# A nanobody against acetyl-CoA carboxylase

The starting design is a nanobody that rests its three binding loops, CDR1 to CDR3, against strands and neighbouring loops of an acetyl-CoA carboxylase from Lactobacillaceae.

Target sequence, possibly one domain of the enzyme: MDAQEVTQHANLIFKRLTPWFKRIPNTRYRLIVVNDVYDHCYNFYIEISRKLTLTRLVPLHEIDDYDLMNLGLILKALNHNCQLPIDFRQFSDNDKRFLNGSFH

Starting design: QVQLVESGGGLVQAGGSLRLSCAASGRTSLIPVMGWFRQAPGKERDIVAAIRILSGKTYYADSVKGRFTISRDNAKNTVYLQMNSLKPEDTAVYYCNARAYDYPSGKMLDSWGQGTQVTVSS

In silico complex, binder last:
Amino acid sequence: MDAQEVTQHANLIFKRLTPWFKRIPNTRYRLIVVNDVYDHCYNFYIEISRKLTLTRLVPLHEIDDYDLMNLGLILKALNHNCQLPIDFRQFSDNDKRFLNGSFH
Amino acid sequence: QVQLVESGGGLVQAGGSLRLSCAASGRTSLIPVMGWFRQAPGKERDIVAAIRILSGKTYYADSVKGRFTISRDNAKNTVYLQMNSLKPEDTAVYYCNARAYDYPSGKMLDSWGQGTQVTVSS
């Protein structure tokens, strides 16, 4: 995956998450990144939580380039414009450390 | 658990159109794939169309290509099947399917709707 592809993925994720980030009081936003071990892709969702309402999960983007290094590059590029907390699902502890280190 | 609610079935004359809807709900629903299957009397349940929710990539059975269109509304966690140029052989119970990531177990599980009848008369 070249630098242009990394940037395109990061920009698309950012473009798709911004309509949901409304700065509503008592609302928490978290990026959910799922390692889909069955379909060999990475899936991105925004989680929207409010204290007295149901948690919402909204699909954003899928990356079918199944490479941990490329995922790290995309997250680093995304973090440049967006610093949401990230919850990694179905990743090993070592992979989570790598990914978190990619965008420190 | 993902719950799926279908709507939009009914009786229509050949050459007509119907639009099926399937709304997915659930607090832990991470749904990468949704689709439609159908089962005619005495036949096995067969895939009709599927969509990858996060990419929008679609799949169609050959028998429906060019006549049916699957689409999504990710804000509502809903998929649609627009069925045009309907034929008597399209008569079946249509089932919504979701392949959902079950957060507590960490496994991909299939969920099915109750089905909606589509009947195409000559």
């Amino acid at each position: 995956m070249d630098a242009q592809e990394v940037t395109q993925h990061a920009n698309l994720i950012f473009k798709r998450l911004t309509p949901w980030f409304k700065r509503i009081p008592n609302t928490r936003y978290r990026l959910i990144v799922v390692n889909d071990v069955y379909d060999h892709c990475y899936n991105f969702y925004i989680e929207i939580s409010r204290k007295l309402t149901l948690t919402r999960l909204v699909p954003l983007h899928e990356i079918d380039d199944y490479d941990l290094m490329n995922l790290g590059l995309i997250l680093k590029a995304l973090n440049h414009n967006c610093q949401l907390p990230i919850d990694f699902r179905q990743f090993s502890d070592n992979d989570k450390r790598f990914l978190n280190g990619s965008f420190h | 658990q993902v719950q799926l609610v279908e709507s939009g079935g009914g009786l229509v004359q050949a050459g007509g159109s119907l639009r099926l809807s399937c709304a997915a709900s659930g607090r832990t629903s991470l749904i990468p794939v949704m689709g439609w299957f159908r089962q005619a009397p005495g036949k096995e349940r067969d895939i009709v169309a599927a969509i990858r929710i996060l990419s929008g990539k679609t799949y169609y059975a050959d028998s429906v290509k060019g006549r049916f269109t699957i689409s999504r509304d990710n804000a509502k966690n809903t998929v649609y099947l627009q069925m045009n140029s309907l034929k008597p052989e399209d008569t079946a119970v249509y089932y919504c399917n979701a392949r959902a990531y079950d957060y507590p177990s960490g496994k991909m599980l299939d969920s099915w709707g109750q089905g909606t009848q589509v009947t195409v008369s000559s």

All structures and binding effects described here are computed predictions, and none has been measured. Residues are numbered sequentially along each chain, without an antibody numbering scheme.

In CDR1, Leu30 lies against target Tyr45 and Leu57, and Ile31 makes a backbone hydrogen bond with that tyrosine. In CDR2, Leu54 sits among several strand residues, while Arg52 forms salt bridges with target Asp39 and Glu62. In CDR3, Tyr101, Tyr103 and Met108 meet target Gln90, Arg89 and Tyr38, respectively.

Each round makes replacements in the working design, the best one so far, and is judged against it.

## Round 1: L54D

Aspartate replaces binder Leu54, which contacts target Asn43, Tyr45, Pro59, His61 and Glu62. Predicted binding is weaker, so leucine stays. The variant has no reliable placement on the target. Losing nonpolar surface and bringing a negative charge near Glu62 are both plausible costs.

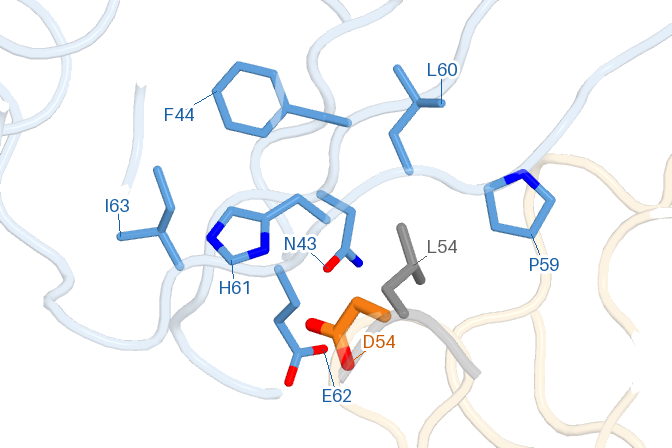
L54D laid onto the earlier pose, with the old side chain gray, the new one orange and target residues, including Asn43, Pro59 and Glu62, blue. Throughout, dashed lines are the polar contacts of just the one model drawn; the description keeps to bonds found in a majority of the models.

## Round 2: L54S

The same leucine, nestled by target Tyr45 and Pro59, becomes serine. The modelled interaction gets weaker, and the replacement is dropped. No dependable arrangement emerges. Since serine is neutral, the loss of hydrophobic bulk may be enough to explain both results.

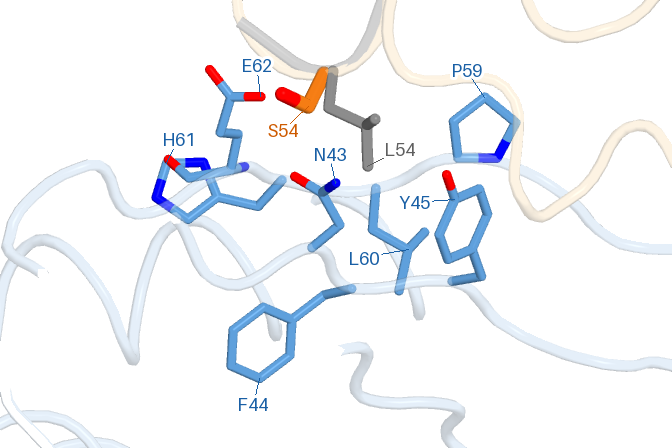
L54S laid onto the earlier pose, beside target Tyr45, Pro59 and His61.

## Round 3: V33P

Proline replaces CDR1 Val33, which only grazes target Asp39. By the model, the variant is less likely to bind, and valine remains. Its position on the target is uncertain. With so little contact to lose, proline's restricted backbone and missing amide hydrogen may be disturbing the loop.

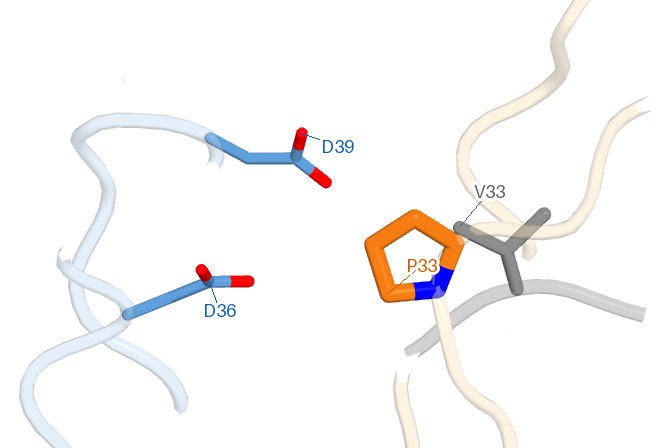
V33P near target Asp36 and Asp39.

## Round 4: R52Y

Binder Arg52, paired with target Asp39 and Glu62, becomes tyrosine. Predicted binding is weaker, and arginine is retained. The new contacts cannot be assigned, but a neutral ring cannot form salt bridges and probably leaves both carboxylates poorly matched.

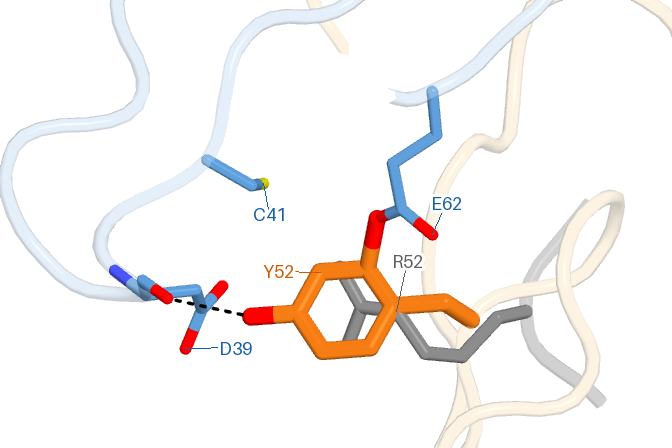
R52Y beside target Asp39, Cys41 and Glu62.

## Round 5: R27G/L30N/S55D

Binder Arg27 brushes target Thr55 and Leu57, Leu30 rests on target Tyr45 and Leu57, and Ser55 meets target Glu62. With all three replaced, the modelled interaction weakens, and the set is discarded. The complex is poorly defined. Asparagine may suit the hydrophobic patch badly, aspartate may repel Glu62 and glycine may loosen CDR1, but these effects cannot be separated.

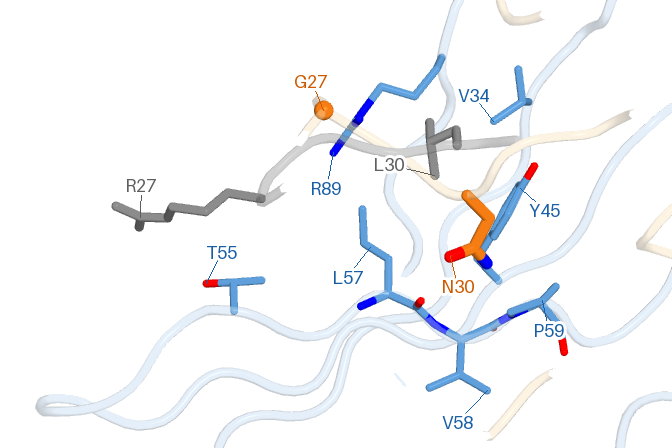
L30N and R27G laid onto the earlier pose, near target Tyr45, Thr55 and Leu57.

## Round 6: L54V

Valine takes the place of binder Leu54 among target Asn43, Tyr45, Pro59, His61 and Glu62. Predicted binding is about the same, and the working design keeps leucine. Valine reaches the same neighbours, although binder Ile53 leaves target Pro59 and framework Ala75 leaves target Trp20. A smaller side chain seems acceptable here if it still offers some hydrophobic bulk.

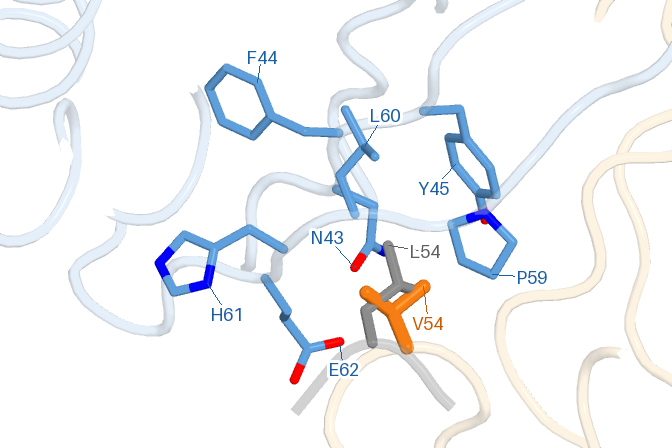
L54V among target Asn43, Tyr45, Pro59, His61 and Glu62.

## Round 7: S55T

Binder Ser55, lying against target Glu62, becomes threonine. The model makes this variant less likely to bind, so serine stays. It yields no trustworthy geometry. The added methyl group may be awkward in this particular interface, though the contacts do not establish a cause.

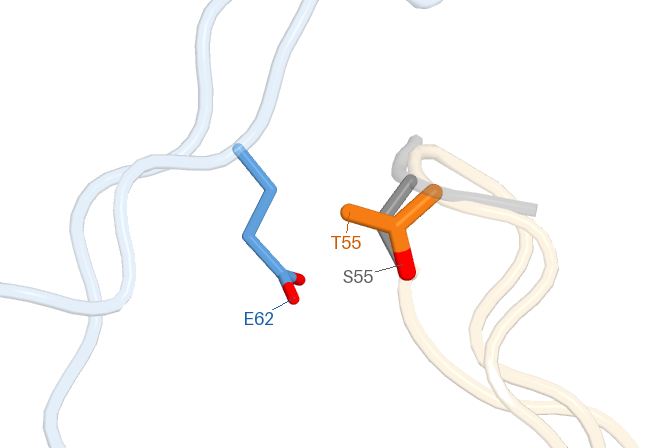
S55T beside target Glu62.

## Round 8: R27N/L30F/P32R

These replacements all fall in CDR1. Leu30 covers target Tyr45 and Leu57, Arg27 skims target Thr55 and Leu57, and Pro32 lightly meets target Asp36, Asn43 and Tyr45. Predicted binding weakens, and none is kept. The variant finds no settled position. Larger side chains at 30 and 32 could crowd the strands, but no single replacement can be blamed.

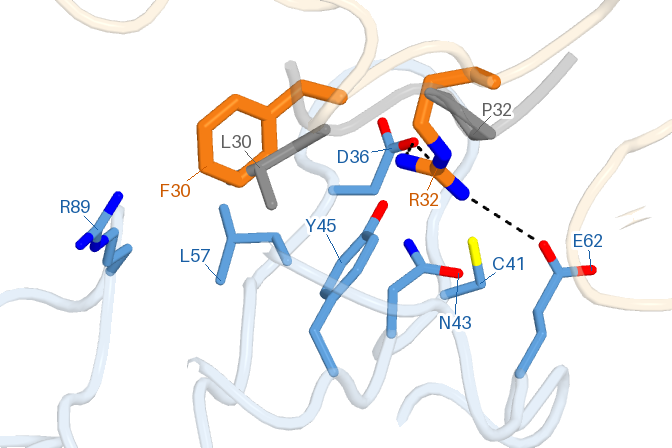
L30F and P32R near target Asp36, Asn43, Tyr45 and Leu57.

## Round 9: S29D

Aspartate replaces CDR1 Ser29, which makes only glancing contact with target Leu57. The modelled interaction gets weaker, leaving the working design unchanged. Placement is again unreliable. A carboxylate may be costly to strip of water beside a nonpolar side chain.

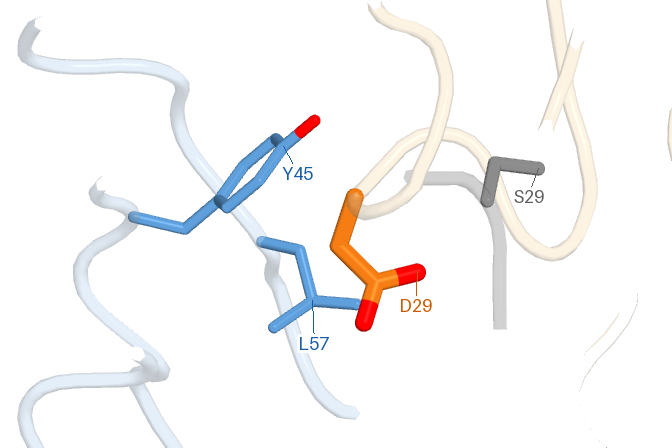
S29D laid onto the earlier pose, near target Tyr45 and Leu57.

## Round 10: Y101F/G106D/K107L

In CDR3, Tyr101 rests against target Gln90, Gly106 just reaches that residue, and Lys107 has no regular partner. Predicted binding is essentially unchanged by the replacements, which are not adopted.

Phe101 now contacts target Val34 and Arg89. Asp106 forms a salt bridge with Arg89 and a backbone hydrogen bond with Gln90, which Leu107 grazes. Binder Ser29 and Tyr103 gain hydrogen bonds, but Ile53 loses target Pro59, and Leu54 loses target Asn43 and Tyr45. The gains and losses may cancel.

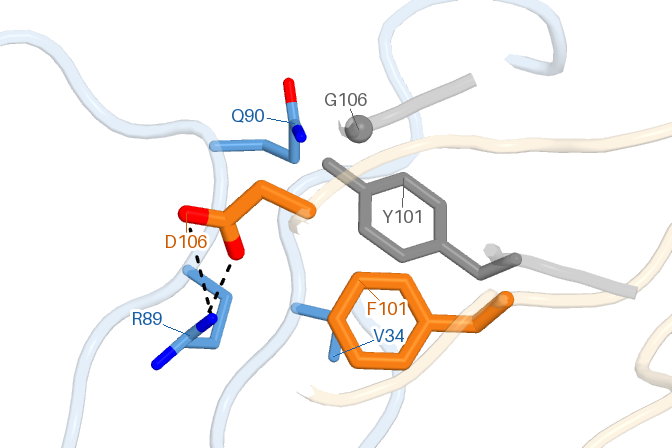
Y101F and G106D with target Val34, Arg89 and Gln90.

## Round 11: R52N

Asparagine replaces binder Arg52, the partner of target Asp39 and Glu62. The variant is less likely to bind, by the model, and is set aside. Its contacts remain unresolved. A small amide and a large ring have now both fallen short, suggesting that this acidic site favors arginine's charge and reach.

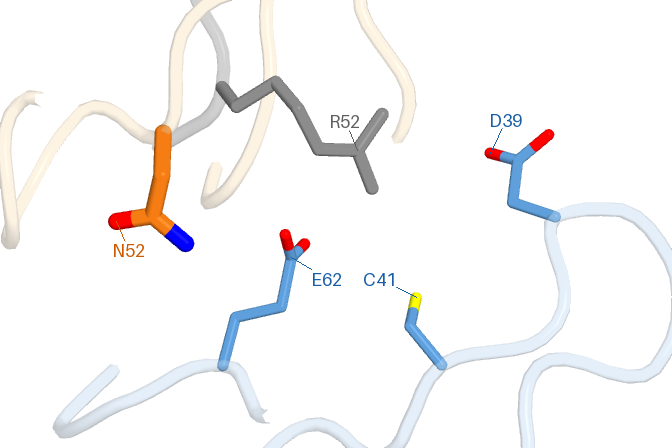
R52N beside target Asp39, Cys41 and Glu62.

## Round 12: G106F/K107T/M108P

Binder Gly106 brushes target Gln90, Lys107 makes no lasting contact, and Met108 lies on target Tyr38. With these replaced, predicted binding is much stronger, and the variant becomes the working design.

The nanobody shifts. Phe106 settles against target Ile32, Val34, Tyr45, Leu57 and Arg89, Thr107 hydrogen-bonds to target Gln90, and Pro108 has no steady partner. Binder Tyr101 now contacts and hydrogen-bonds to target Asp36, and Ser29 bonds to the backbone of target Leu57. In CDR2, Ile53 gives up target Pro59, and Leu54 gives up target Asn43 and Tyr45.

Covering a largely hydrophobic patch with an aromatic ring is a likely source of the gain. Threonine's hydrogen bond and proline's stiffening of the loop may also contribute, so the credit belongs to the set.

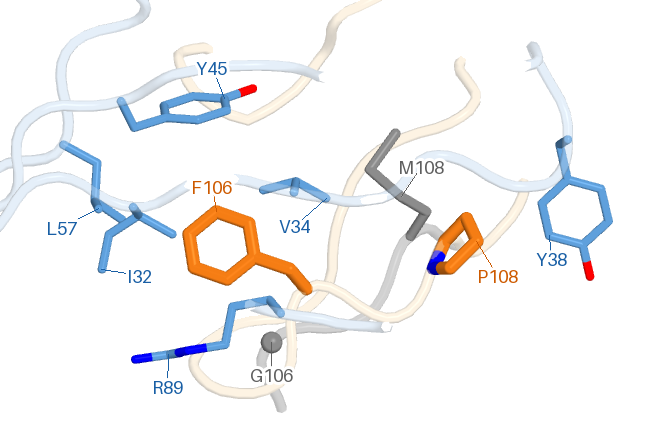
G106F and M108P, with the old binder laid onto the new pose, near target Ile32, Val34, Tyr38, Tyr45 and Leu57.

## Round 13: S29T/R52T/R99T

Threonine replaces three binder residues: Ser29, bonded to the backbone of target Leu57; Arg52, paired with target Asp39 and Glu62; and Arg99, which skims target Tyr38 and Asp39. The modelled interaction gets much weaker, and the set is dropped. No clear binding geometry remains. Loss of the Arg52 salt bridges would fit earlier rounds, although the other replacements may add to the cost.

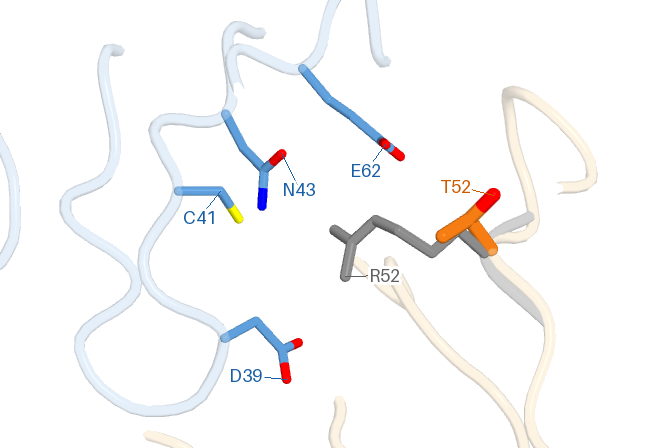
R52T laid onto the earlier pose, near target Asp39, Asn43 and Glu62.

## Round 14: Y103T/S105A/T107N

Binder Tyr103 hydrogen-bonds to target Glu47 and leans on target Leu57. Ser105 makes a backbone hydrogen bond with target Gln90, to which Thr107 also bonds. After replacement, predicted binding is far weaker, and the working design stands.

The nanobody moves, leaving Thr103 in faint contact with target Arg89, and Ala105 and Asn107 without stable partners. Binder Ser29 and Tyr101 also lose contacts, while Leu30, Ile53 and Leu54 gain some. The original CDR3 residues probably help together to hold the favored orientation.

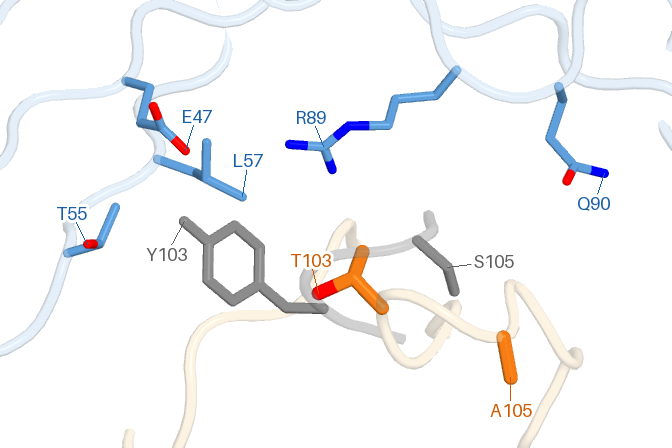
Y103T and S105A near target Glu47, Leu57, Arg89 and Gln90.

## Round 15: L54E/Y101V/F106W

Binder Leu54 touches target His61, and Phe106 covers the hydrophobic patch. Tyr101 lies against target Val34, Asp36 and Tyr45, with hydrogen bonds to Asp36 and Asn43. By the model, the variant is far less likely to bind, and it is not kept.

Glu54 meets target Pro59, and Val101 has no consistent contact. Trp106 retains phenylalanine's neighbours and adds a backbone hydrogen bond with target Gln90, but binder Pro104, Ser105 and Thr107 lose their bonds to target Arg89 and Gln90. The missing tyrosine, an acid near target Glu62 or a loop displaced by the larger ring could each matter.

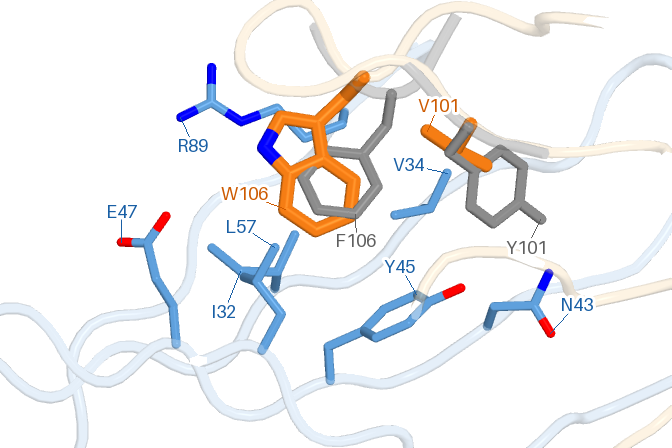
F106W and Y101V with target Ile32, Val34, Asn43, Tyr45 and Leu57.

## Round 16: P32G/L54A/Y101P

Binder Pro32 grazes target Asp36 and Asn43, Tyr101 hydrogen-bonds to both, and Leu54 rests on target His61. Predicted binding becomes much weaker, so all three original residues stay. The variant cannot be placed with confidence. Proline cannot reproduce tyrosine's bonds, alanine offers little surface and glycine adds flexibility, any of which may contribute.

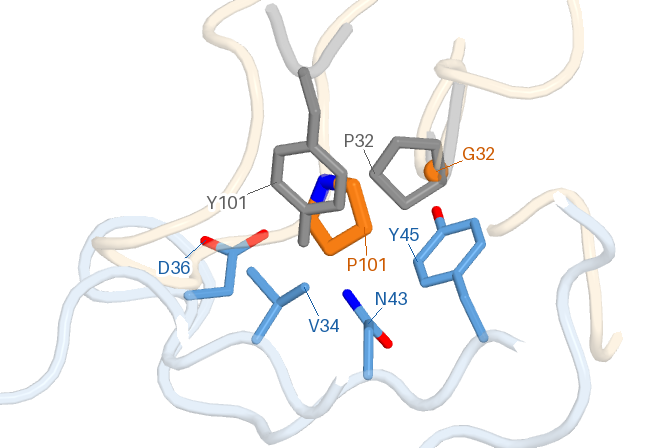
Y101P and P32G laid onto the earlier pose, near target Val34, Asp36, Asn43 and Tyr45.

## Round 17: L30V/R52F/F106V

Binder Leu30 and Phe106 share target Tyr45 and Leu57, while Arg52 bridges target Asp39 and Glu62. Replacing them makes the modelled interaction far weaker, and the set is rejected. No convincing complex forms in the model. The valines probably cover less hydrophobic surface, and phenylalanine removes the charge at 52, but their shares of the loss are unknown.

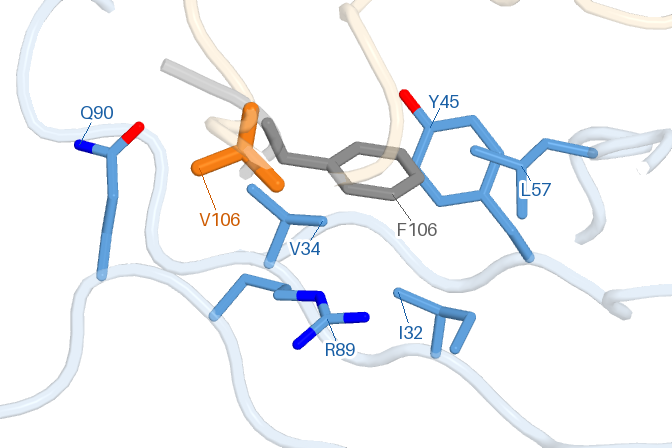
F106V among target Ile32, Val34, Tyr45, Leu57 and Arg89.

## Round 18: S55T

Threonine again replaces binder Ser55, which now only brushes target Glu62. Predicted binding is stronger, and the replacement is carried forward. Thr55 touches Glu62 just as lightly, so its contacts do not explain the gain. The same replacement weakens predicted binding in round 7, and the intervening shift of the nanobody may have made room for the methyl group.

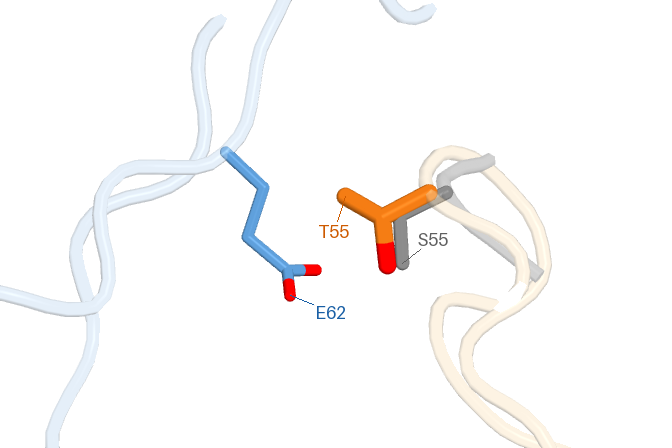
S55T next to target Glu62.

## The resulting design: S55T/G106F/K107T/M108P

The best design overall: QVQLVESGGGLVQAGGSLRLSCAASGRTSLIPVMGWFRQAPGKERDIVAAIRILTGKTYYADSVKGRFTISRDNAKNTVYLQMNSLKPEDTAVYYCNARAYDYPSFTPLDSWGQGTQVTVSS

Its predicted binding is much stronger than that of the starting design, and its interface is modelled with confidence. In this complex, binder Pro108 rests on target Tyr38, and binder Lys57 forms a salt bridge with target Asp64.

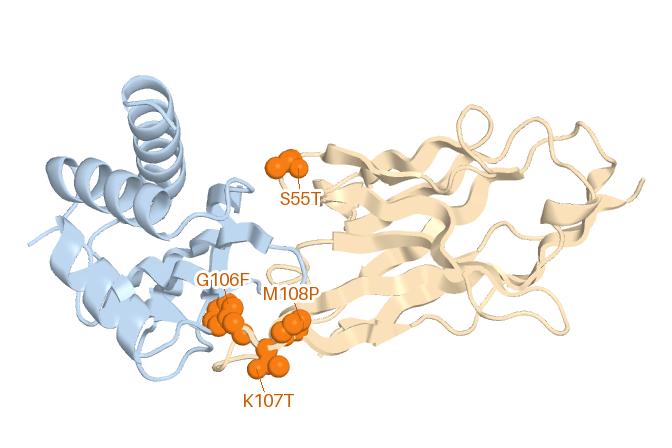
The whole final complex, with the target pale blue, the binder pale orange and side chains that differ from the start as orange spheres.

## What this target wants from a binder

The predictions favor hydrophobic cover over target Ile32, Val34, Tyr45 and Leu57, supplied by an aromatic Phe106 with Leu30 alongside. Around that patch they favor tyrosines at binder 101 and 103, whose rings provide contact surface and whose hydroxyls suit target Asp36, Asn43 and Glu47. Hydrogen bonds from binder Pro104, Ser105 and Thr107 hold CDR3 to target Arg89 and Gln90. These preferences rest on grouped replacements, so individual contributions remain uncertain.

Single replacements give firmer support for arginine at binder 52, facing target Asp39 and Glu62, and for leucine or valine at 54 in the starting interface. Serine is preferred to aspartate at 29, and threonine is favored at 55 only with the remodelled CDR3.

The predictions disfavor removing the charge at 52, making 54 small and polar or acidic, placing proline at 33, and combinations that strip aromatic rings from CDR3. They also favor retesting a replacement once the binder has shifted, because its effect can reverse.